Interviewer: A loop arginine, reached by both antibody chains, stands out at this site on a phage tail tape measure protein from Ligilactobacillus saerimneri.

The target sequence is: MDTGLRKVINSLVSAVKNIDNKNSVLGKLGIRKNEIVDANGNLKSLTDITGVLNKYTQDMNRAEKNAVLNALDYFCYLFFGKIL

The starting antibody Fv is: VH: EVQLQESGPSLVKPSQTLSLTCSVTGDSITSDYWSWIRKFPGNKLEYMGYINFYGNTYYHPSLKSRISITRDTSKNQHYLQLSSVTTEDTATYYCANGDFDYWGEGTLVTVSA VL: DIVLTQSPATLSVTPGDSVSLSCRASQSVLDDLHWYQQKSHESPRLLIKYASQLESGIPSRFSGSGSGTDFTLSINSVETEDFGMYFCQQSFATNPTFGGGTKLEIK

A model of the two together, with the target as the first chain:
Amino acid sequence: MDTGLRKVINSLVSAVKNIDNKNSVLGKLGIRKNEIVDANGNLKSLTDITGVLNKYTQDMNRAEKNAVLNALDYFCYLFFGKIL
Amino acid sequence: EVQLQESGPSLVKPSQTLSLTCSVTGDSITSDYWSWIRKFPGNKLEYMGYINFYGNTYYHPSLKSRISITRDTSKNQHYLQLSSVTTEDTATYYCANGDFDYWGEGTLVTVSA
Amino acid sequence: DIVLTQSPATLSVTPGDSVSLSCRASQSVLDDLHWYQQKSHESPRLLIKYASQLESGIPSRFSGSGSGTDFTLSINSVETEDFGMYFCQQSFATNPTFGGGTKLEIK
Repeated sequence: MDTGLRKVINSLVSAVKNIDNKNSVLGKLGIRKNEIVDANGNLKSLTDITGVLNKYTQDMNRAEKNAVLNALDYFCYLFFGKIL
Repeated sequence: EVQLQESGPSLVKPSQTLSLTCSVTGDSITSDYWSWIRKFPGNKLEYMGYINFYGNTYYHPSLKSRISITRDTSKNQHYLQLSSVTTEDTATYYCANGDFDYWGEGTLVTVSA
Repeated sequence: DIVLTQSPATLSVTPGDSVSLSCRASQSVLDDLHWYQQKSHESPRLLIKYASQLESGIPSRFSGSGSGTDFTLSINSVETEDFGMYFCQQSFATNPTFGGGTKLEIK
């Protein structure tokens, strides 16, 4: 859990740095920056970000959803609740 | 070079559904996400929504009950449907890619009895 | 929605003049502010992305600056092909918005 939480956080920090690249994990989803960062550029809470990711992945087929979760280190799938 | 072209009727009656097609050449529509934007008389631009790499959609909240964006990857086309139109929906409609670096030529749609 | 206010609404100049167009956001958009040119009967054309990054194929007389809420598009030595509408657009928020535009016209 603690190691998995740290991996998710590190992967999210890296993914946010690449959000402006439309071919990145978050870029392909079309997530707007203000859903992930605040007006000062700071990362929002993990709870908020997890809710945003669920909103953008909830209608995906399982293979697509798993690819997104894997790109964010899917050891941390517990934070997407029942990501499955 | 990527090119986008809107097509559809130029005149639609109130209460009908406006249906537009965006045809993409020079790249696959699975390589980007695709937006619809409209320009009202008076040069006001409004972002309408998009369909992402995975086929999932986002819609402007004011249009959410009336808008549908879909795609057909085999035809390399994406589509806009706007139901229950009124004269306030008269605008030039553009399709664009996700970064707005490619735009269609635009098509004027007039809503009139 | 984030309101983008462009000023002036109209700018009348002679070819060869250097000009600056303003875009102000109602709240910070970081550097997620982009500039477009639209000539009569044409589609918008991306000029500057992320406040200051010149798009490929755009003449170097165009430049952008600013961050947060205050942004500027500069045209050094306006050419006759530069006349038309200029729009700013933010991509920071879930609902991207456009400014009302500045018309660059010949004096």

How should we read the results?

Designer: Structures and outcomes are all computed, with each effect taken from a model's assessment of the interface rather than a measurement. Each candidate is compared with the template, the best design so far. Numbering is sequential along each chain, and residues without a heavy-chain or light-chain label, like that arginine, Arg32, are the target's.

Interviewer: Take light-chain A93G/T94Y in CDR-L3. The alanine grazes Arg32 and Asn34; the threonine rests against Arg32 and Glu35, its backbone hydrogen-bonding to Asn34.

Designer: Predicted affinity is far lower, with no reliable pose. Glycine may loosen the loop, or tyrosine may crowd it.

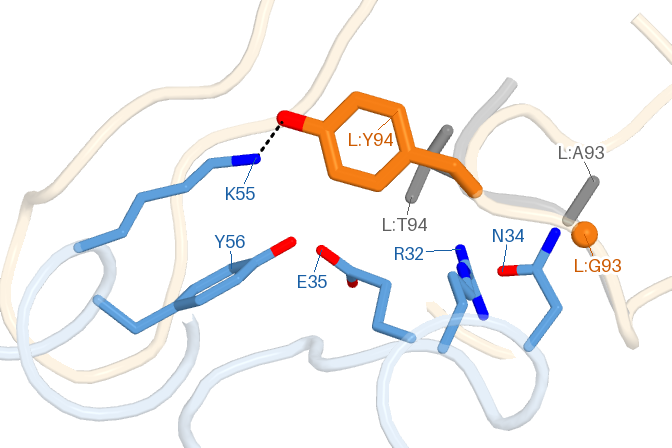
Light-chain A93G/T94Y near Arg32, Asn34 and Glu35, with old side chains gray, new ones orange and target residues blue. Dashes in these pictures mark polar contacts in a single prediction; some don't hold up in repeat predictions, and the text doesn't count them.

Interviewer: What about heavy-chain N52E/light-chain F92Y? The asparagine hydrogen-bonds to Leu29's backbone, and the phenylalanine lies against Lys33 and Asn34, bonding backbone to backbone.

Designer: This is predicted to destabilize the complex greatly, leaving the placement uncertain. Glutamate cannot donate a hydrogen bond as asparagine can, which may matter.

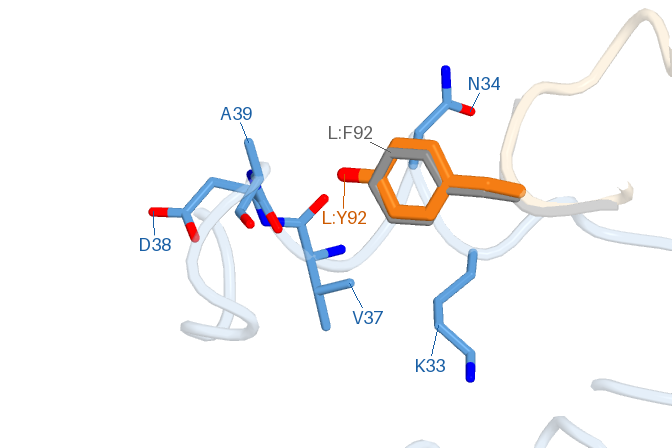
Light-chain F92Y near Lys33 and Asn34, laid onto the template's pose.

Interviewer: In CDR-H3, heavy-chain N97S/D99A replaces a faint contact and a salt bridge, both with Lys22.

Designer: The candidate comes out far behind in the prediction. Without a dependable pose, I can only suspect lost polar contact.

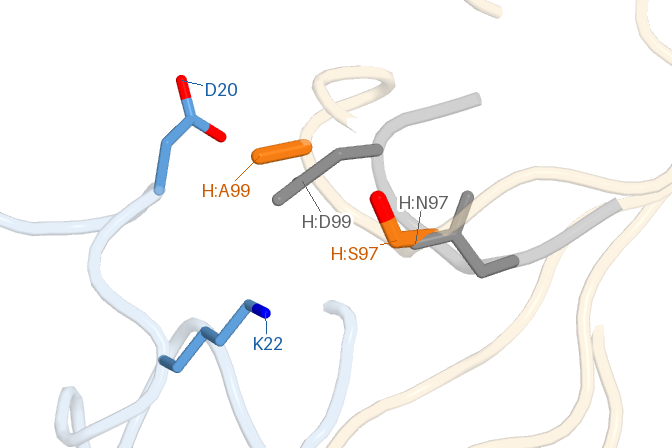
Heavy-chain N97S/D99A beside Asp20 and Lys22.

Interviewer: And light-chain F92L/A93L, where the original pair lines the stretch from Arg32 to Asn34?

Designer: It is predicted to bind much more weakly, and no clear arrangement emerges. Branched leucines may fit poorly where the two backbones meet.

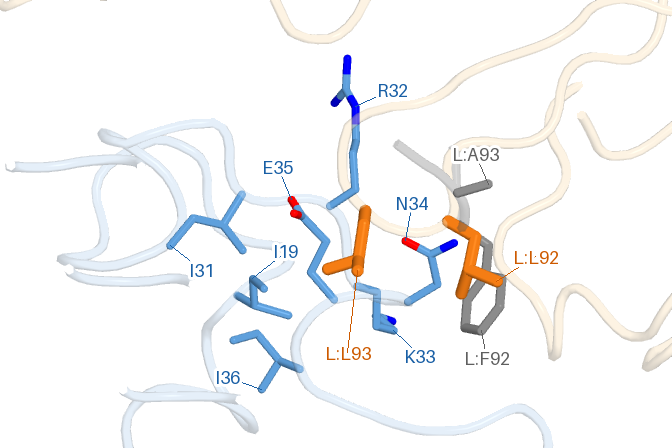
Light-chain F92L/A93L near Arg32, Lys33 and Asn34, laid onto the template's pose.

Interviewer: Heavy-chain Y50L/N97R changes a CDR-H2 tyrosine that hydrogen-bonds to Gly30's backbone, plus the asparagine skimming Lys22.

Designer: The pair is predicted to be very harmful, and the pose is unresolved. Leucine cannot make that bond, and arginine might repel Lys22.

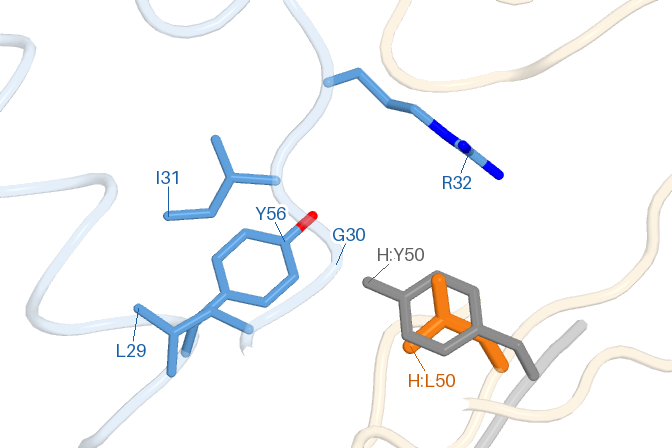
Heavy-chain Y50L near Gly30 and Arg32.

Interviewer: How does heavy-chain Y50Q/D99Q fare, replacing the partners of Gly30 and Lys22?

Designer: It is predicted to be harmless, about level with the template, which stays. Heavy-chain Gln50 keeps the Gly30 bond and reaches Arg32, while heavy-chain Gln99 bonds to Asp20's backbone. These gains may offset losing the salt bridge and the Arg32 bonds from heavy-chain Tyr33 and Tyr47.

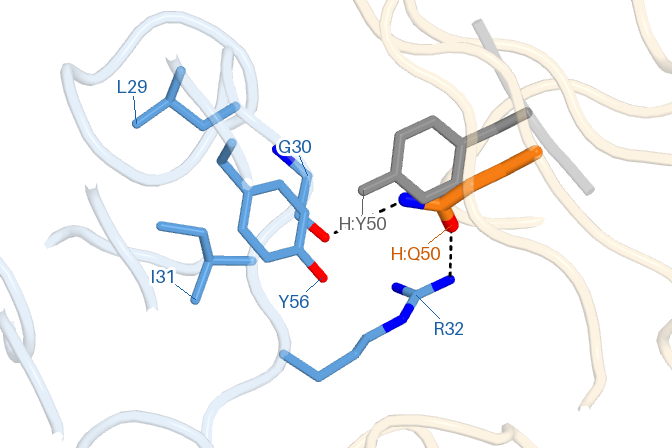
Heavy-chain Y50Q near Gly30 and Arg32.

Interviewer: Consider heavy-chain N52V with light-chain Y50D/A93R. The old residues bond to Leu29, lean on Asp20, and brush Arg32 and Asn34, respectively.

Designer: Predicted affinity falls steeply, with no trustworthy pose. Valine cannot replace the hydrogen bond, and both new charges could face like charges.

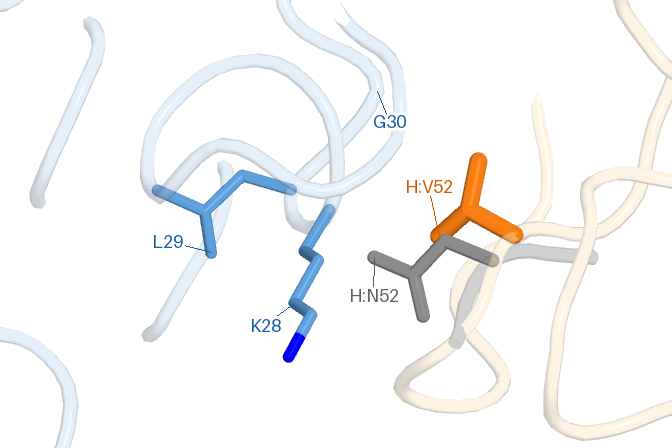
Heavy-chain N52V near Lys28, Leu29 and Gly30.

Interviewer: Heavy-chain Y50S/light-chain D32Y alters the Gly30 partner and a CDR-L1 aspartate that sits near Asp20 and salt-bridges to Lys33.

Designer: The mutations are predicted to destabilize the complex severely, and the model settles on no pose. Serine may fall short of Gly30, and tyrosine gives up the charge pairing.

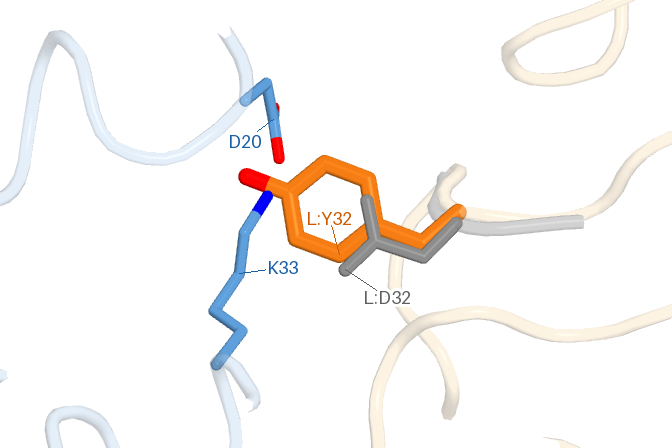
Light-chain D32Y near Asp20 and Lys33, laid onto the template's pose.

Interviewer: What of heavy-chain Y33L/Y50Q? These tyrosines hydrogen-bond to Arg32 and Gly30's backbone, respectively.

Designer: This is predicted to bind more tightly and becomes the template. The glutamine retains the Gly30 bond, and the leucine lightly touches Lys22 and Gly27 through Gly30. Heavy-chain Phe53 gains a backbone bond with Lys28, and light-chain Thr94 another bond to Asn34, though Arg32 loses contacts. Smaller side chains may let the backbones settle closer.

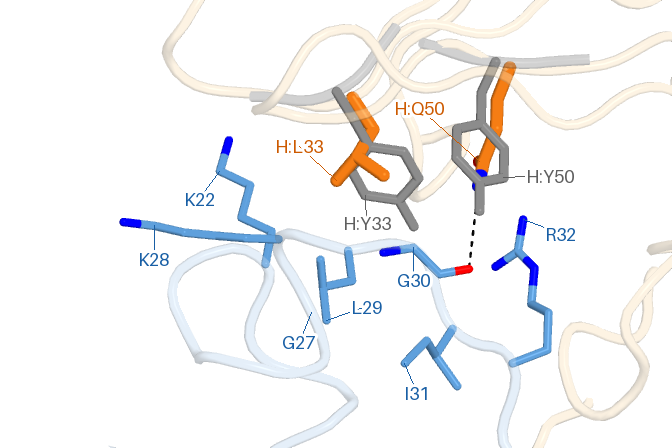
Heavy-chain Y33L/Y50Q near Lys22 and Gly27 through Arg32.

Interviewer: Now heavy-chain Y54W/light-chain L30D. The tyrosine nestles against Lys28, Leu29, Met60 and Glu64; the leucine just reaches Lys33 and Ala39 through Gly41.

Designer: It comes out behind in the prediction. Tryptophan trades Glu64 for Val68, and aspartate only grazes Lys33. Heavy-chain Phe53 loses Lys22, and light-chain Tyr50 loses a hydrogen bond to Asp20, so the larger ring may shift the fit.

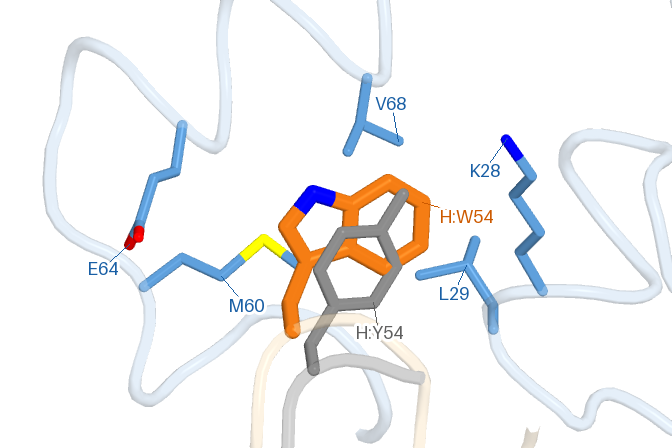
Heavy-chain Y54W among Lys28, Leu29, Met60, Glu64 and Val68.

Interviewer: Heavy-chain L33M/F53D changes the leucine skirting Gly27 through Gly30 and the ring lying against Lys22 and Lys28.

Designer: Predicted affinity is much lower, with no credible pose. Those lysines may need a ring along their hydrocarbon stems more than an opposite charge.

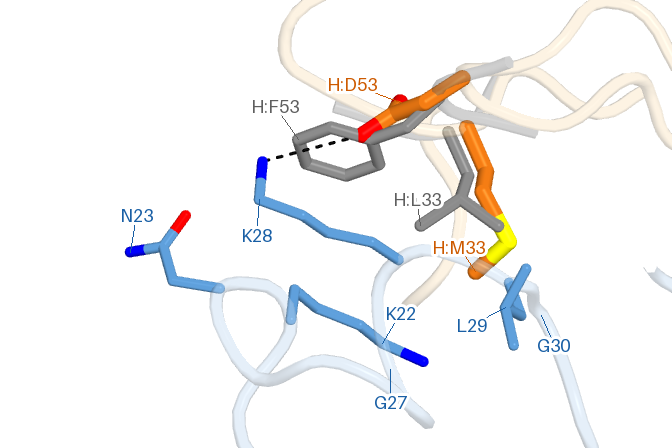
Heavy-chain L33M/F53D near Lys22, Lys28 and Leu29.

Interviewer: Take heavy-chain N56K with light-chain Y50H/T94D. The asparagine bonds to Tyr56's backbone, the tyrosine to Asp20, and the threonine to Asn34 while touching Glu35.

Designer: Together they are predicted to stabilize the complex, giving a new template. The lysine salt-bridges to Asp59, and the histidine rests on Asp20. The aspartate keeps the backbone bond to Asn34 and contacts Arg32, though Glu35's like charge is close. Heavy-chain Gln50 also bonds to Arg32. Better charge matching is plausible, but no mutation is isolated.

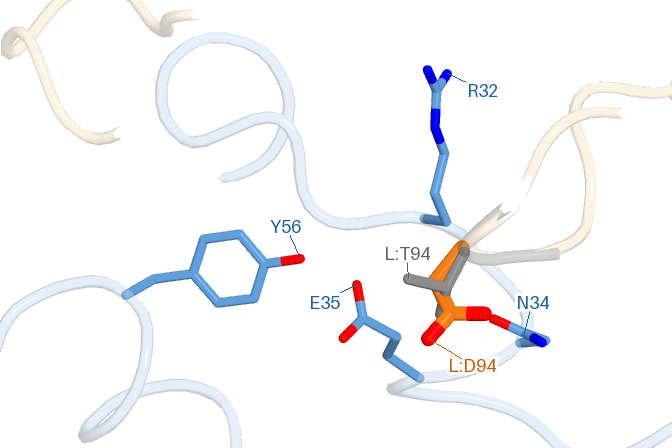
Light-chain T94D near Arg32, Asn34 and Glu35.

Interviewer: And heavy-chain L33P/light-chain D31N? The leucine has light contacts with Lys22 and Gly27 through Gly30, the aspartate with Lys33.

Designer: That is predicted to be very harmful. Proline grazes only Gly27 and Lys28, and asparagine makes no lasting contact. Heavy-chain Gln50 loses Arg32 and heavy-chain Phe53 loses Lys22, perhaps because proline distorts CDR-H1.

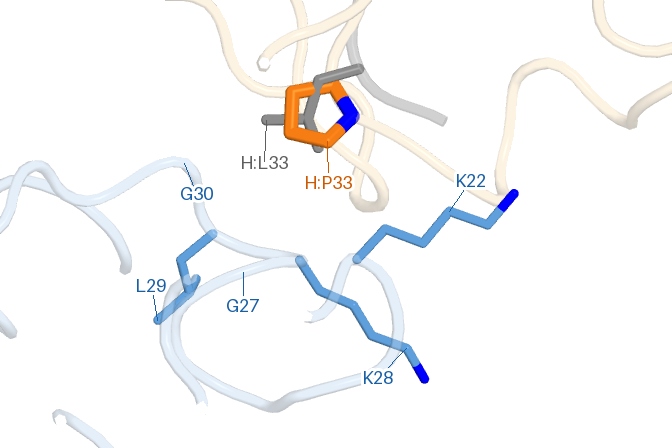
Heavy-chain L33P near Lys22 and Gly27 through Gly30.

Interviewer: What about heavy-chain D99Q/light-chain P96Q? In this template the aspartate only brushes Asp20, and the proline sits against Arg32.

Designer: The candidate comes out ahead in the prediction and becomes the template. Heavy-chain Gln99 bonds to Asp20's backbone, while light-chain Gln96 scarcely meets Arg32. Heavy-chain Ser31 and light-chain Ser91 gain backbone bonds to Lys22 and Arg32, respectively, and light-chain Asp31 salt-bridges to Lys33. These probably outweigh heavy-chain Gln50's lost Arg32 bond. D99Q also appeared in the level candidate, so context may matter.

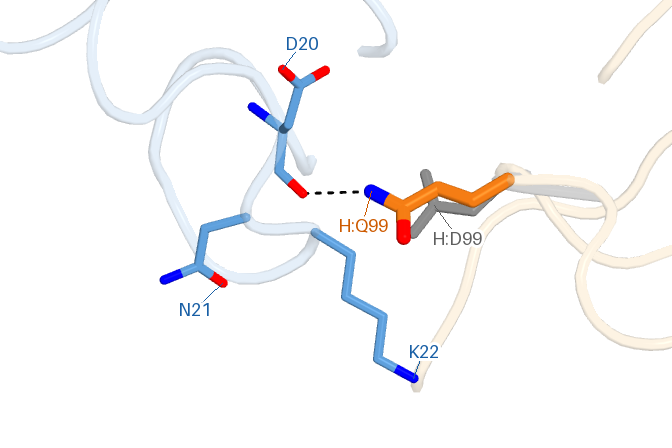
Heavy-chain D99Q near Asp20, Asn21 and Lys22.

Interviewer: Heavy-chain L33E/N52Y replaces the leucine beside Gly27 through Gly30 and the asparagine bonded to Leu29.

Designer: It is predicted to bind far more weakly, without a convincing pose. A charge or a bulky ring may not fit against this stretch of backbone.

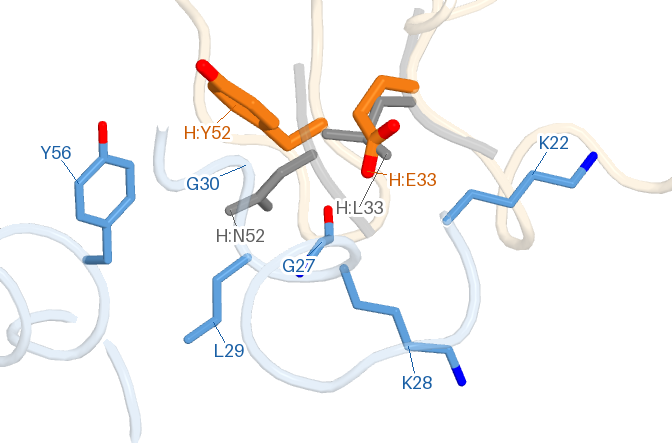
Heavy-chain L33E/N52Y near Lys28, Leu29 and Gly30.

Interviewer: Which design is best overall?

Designer: The one carrying heavy-chain Y33L/Y50Q/N56K/D99Q and light-chain Y50H/T94D/P96Q. Its predicted affinity is far higher than the start's, and its interface is confidently modelled.

Its sequence is: VH: EVQLQESGPSLVKPSQTLSLTCSVTGDSITSDLWSWIRKFPGNKLEYMGQINFYGKTYYHPSLKSRISITRDTSKNQHYLQLSSVTTEDTATYYCANGQFDYWGEGTLVTVSA VL: DIVLTQSPATLSVTPGDSVSLSCRASQSVLDDLHWYQQKSHESPRLLIKHASQLESGIPSRFSGSGSGTDFTLSINSVETEDFGMYFCQQSFADNQTFGGGTKLEIK

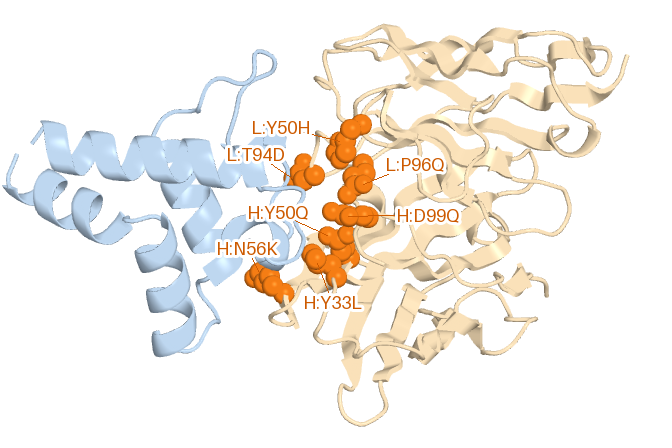
The final complex, with the target pale blue, the binder pale orange and side chains that differ from the start as orange spheres.

Interviewer: What does this target want from a binder?

Designer: The predictions favor hydrogen bonds to its backbone, from heavy-chain Asn52, Phe53 and Gln99 and light-chain Phe92. They favor aromatic packing: heavy-chain Phe53 and Tyr54 around Lys28, and light-chain Phe92 against Lys33 and Asn34. Charges pair up, with heavy-chain Asp32 at Lys22, light-chain Asp31 and Asp32 at Lys33, and heavy-chain Lys56 at Asp59. Leucine suits heavy-chain position 33, and a polar side chain long enough to reach Gly30 suits heavy-chain position 50.

The predictions argue against replacing heavy-chain Asn52 or light-chain Phe92 and Ala93, enlarging heavy-chain Tyr54, or putting proline, methionine or glutamate at heavy-chain position 33. Every candidate combines mutations, so each of these preferences is an inference.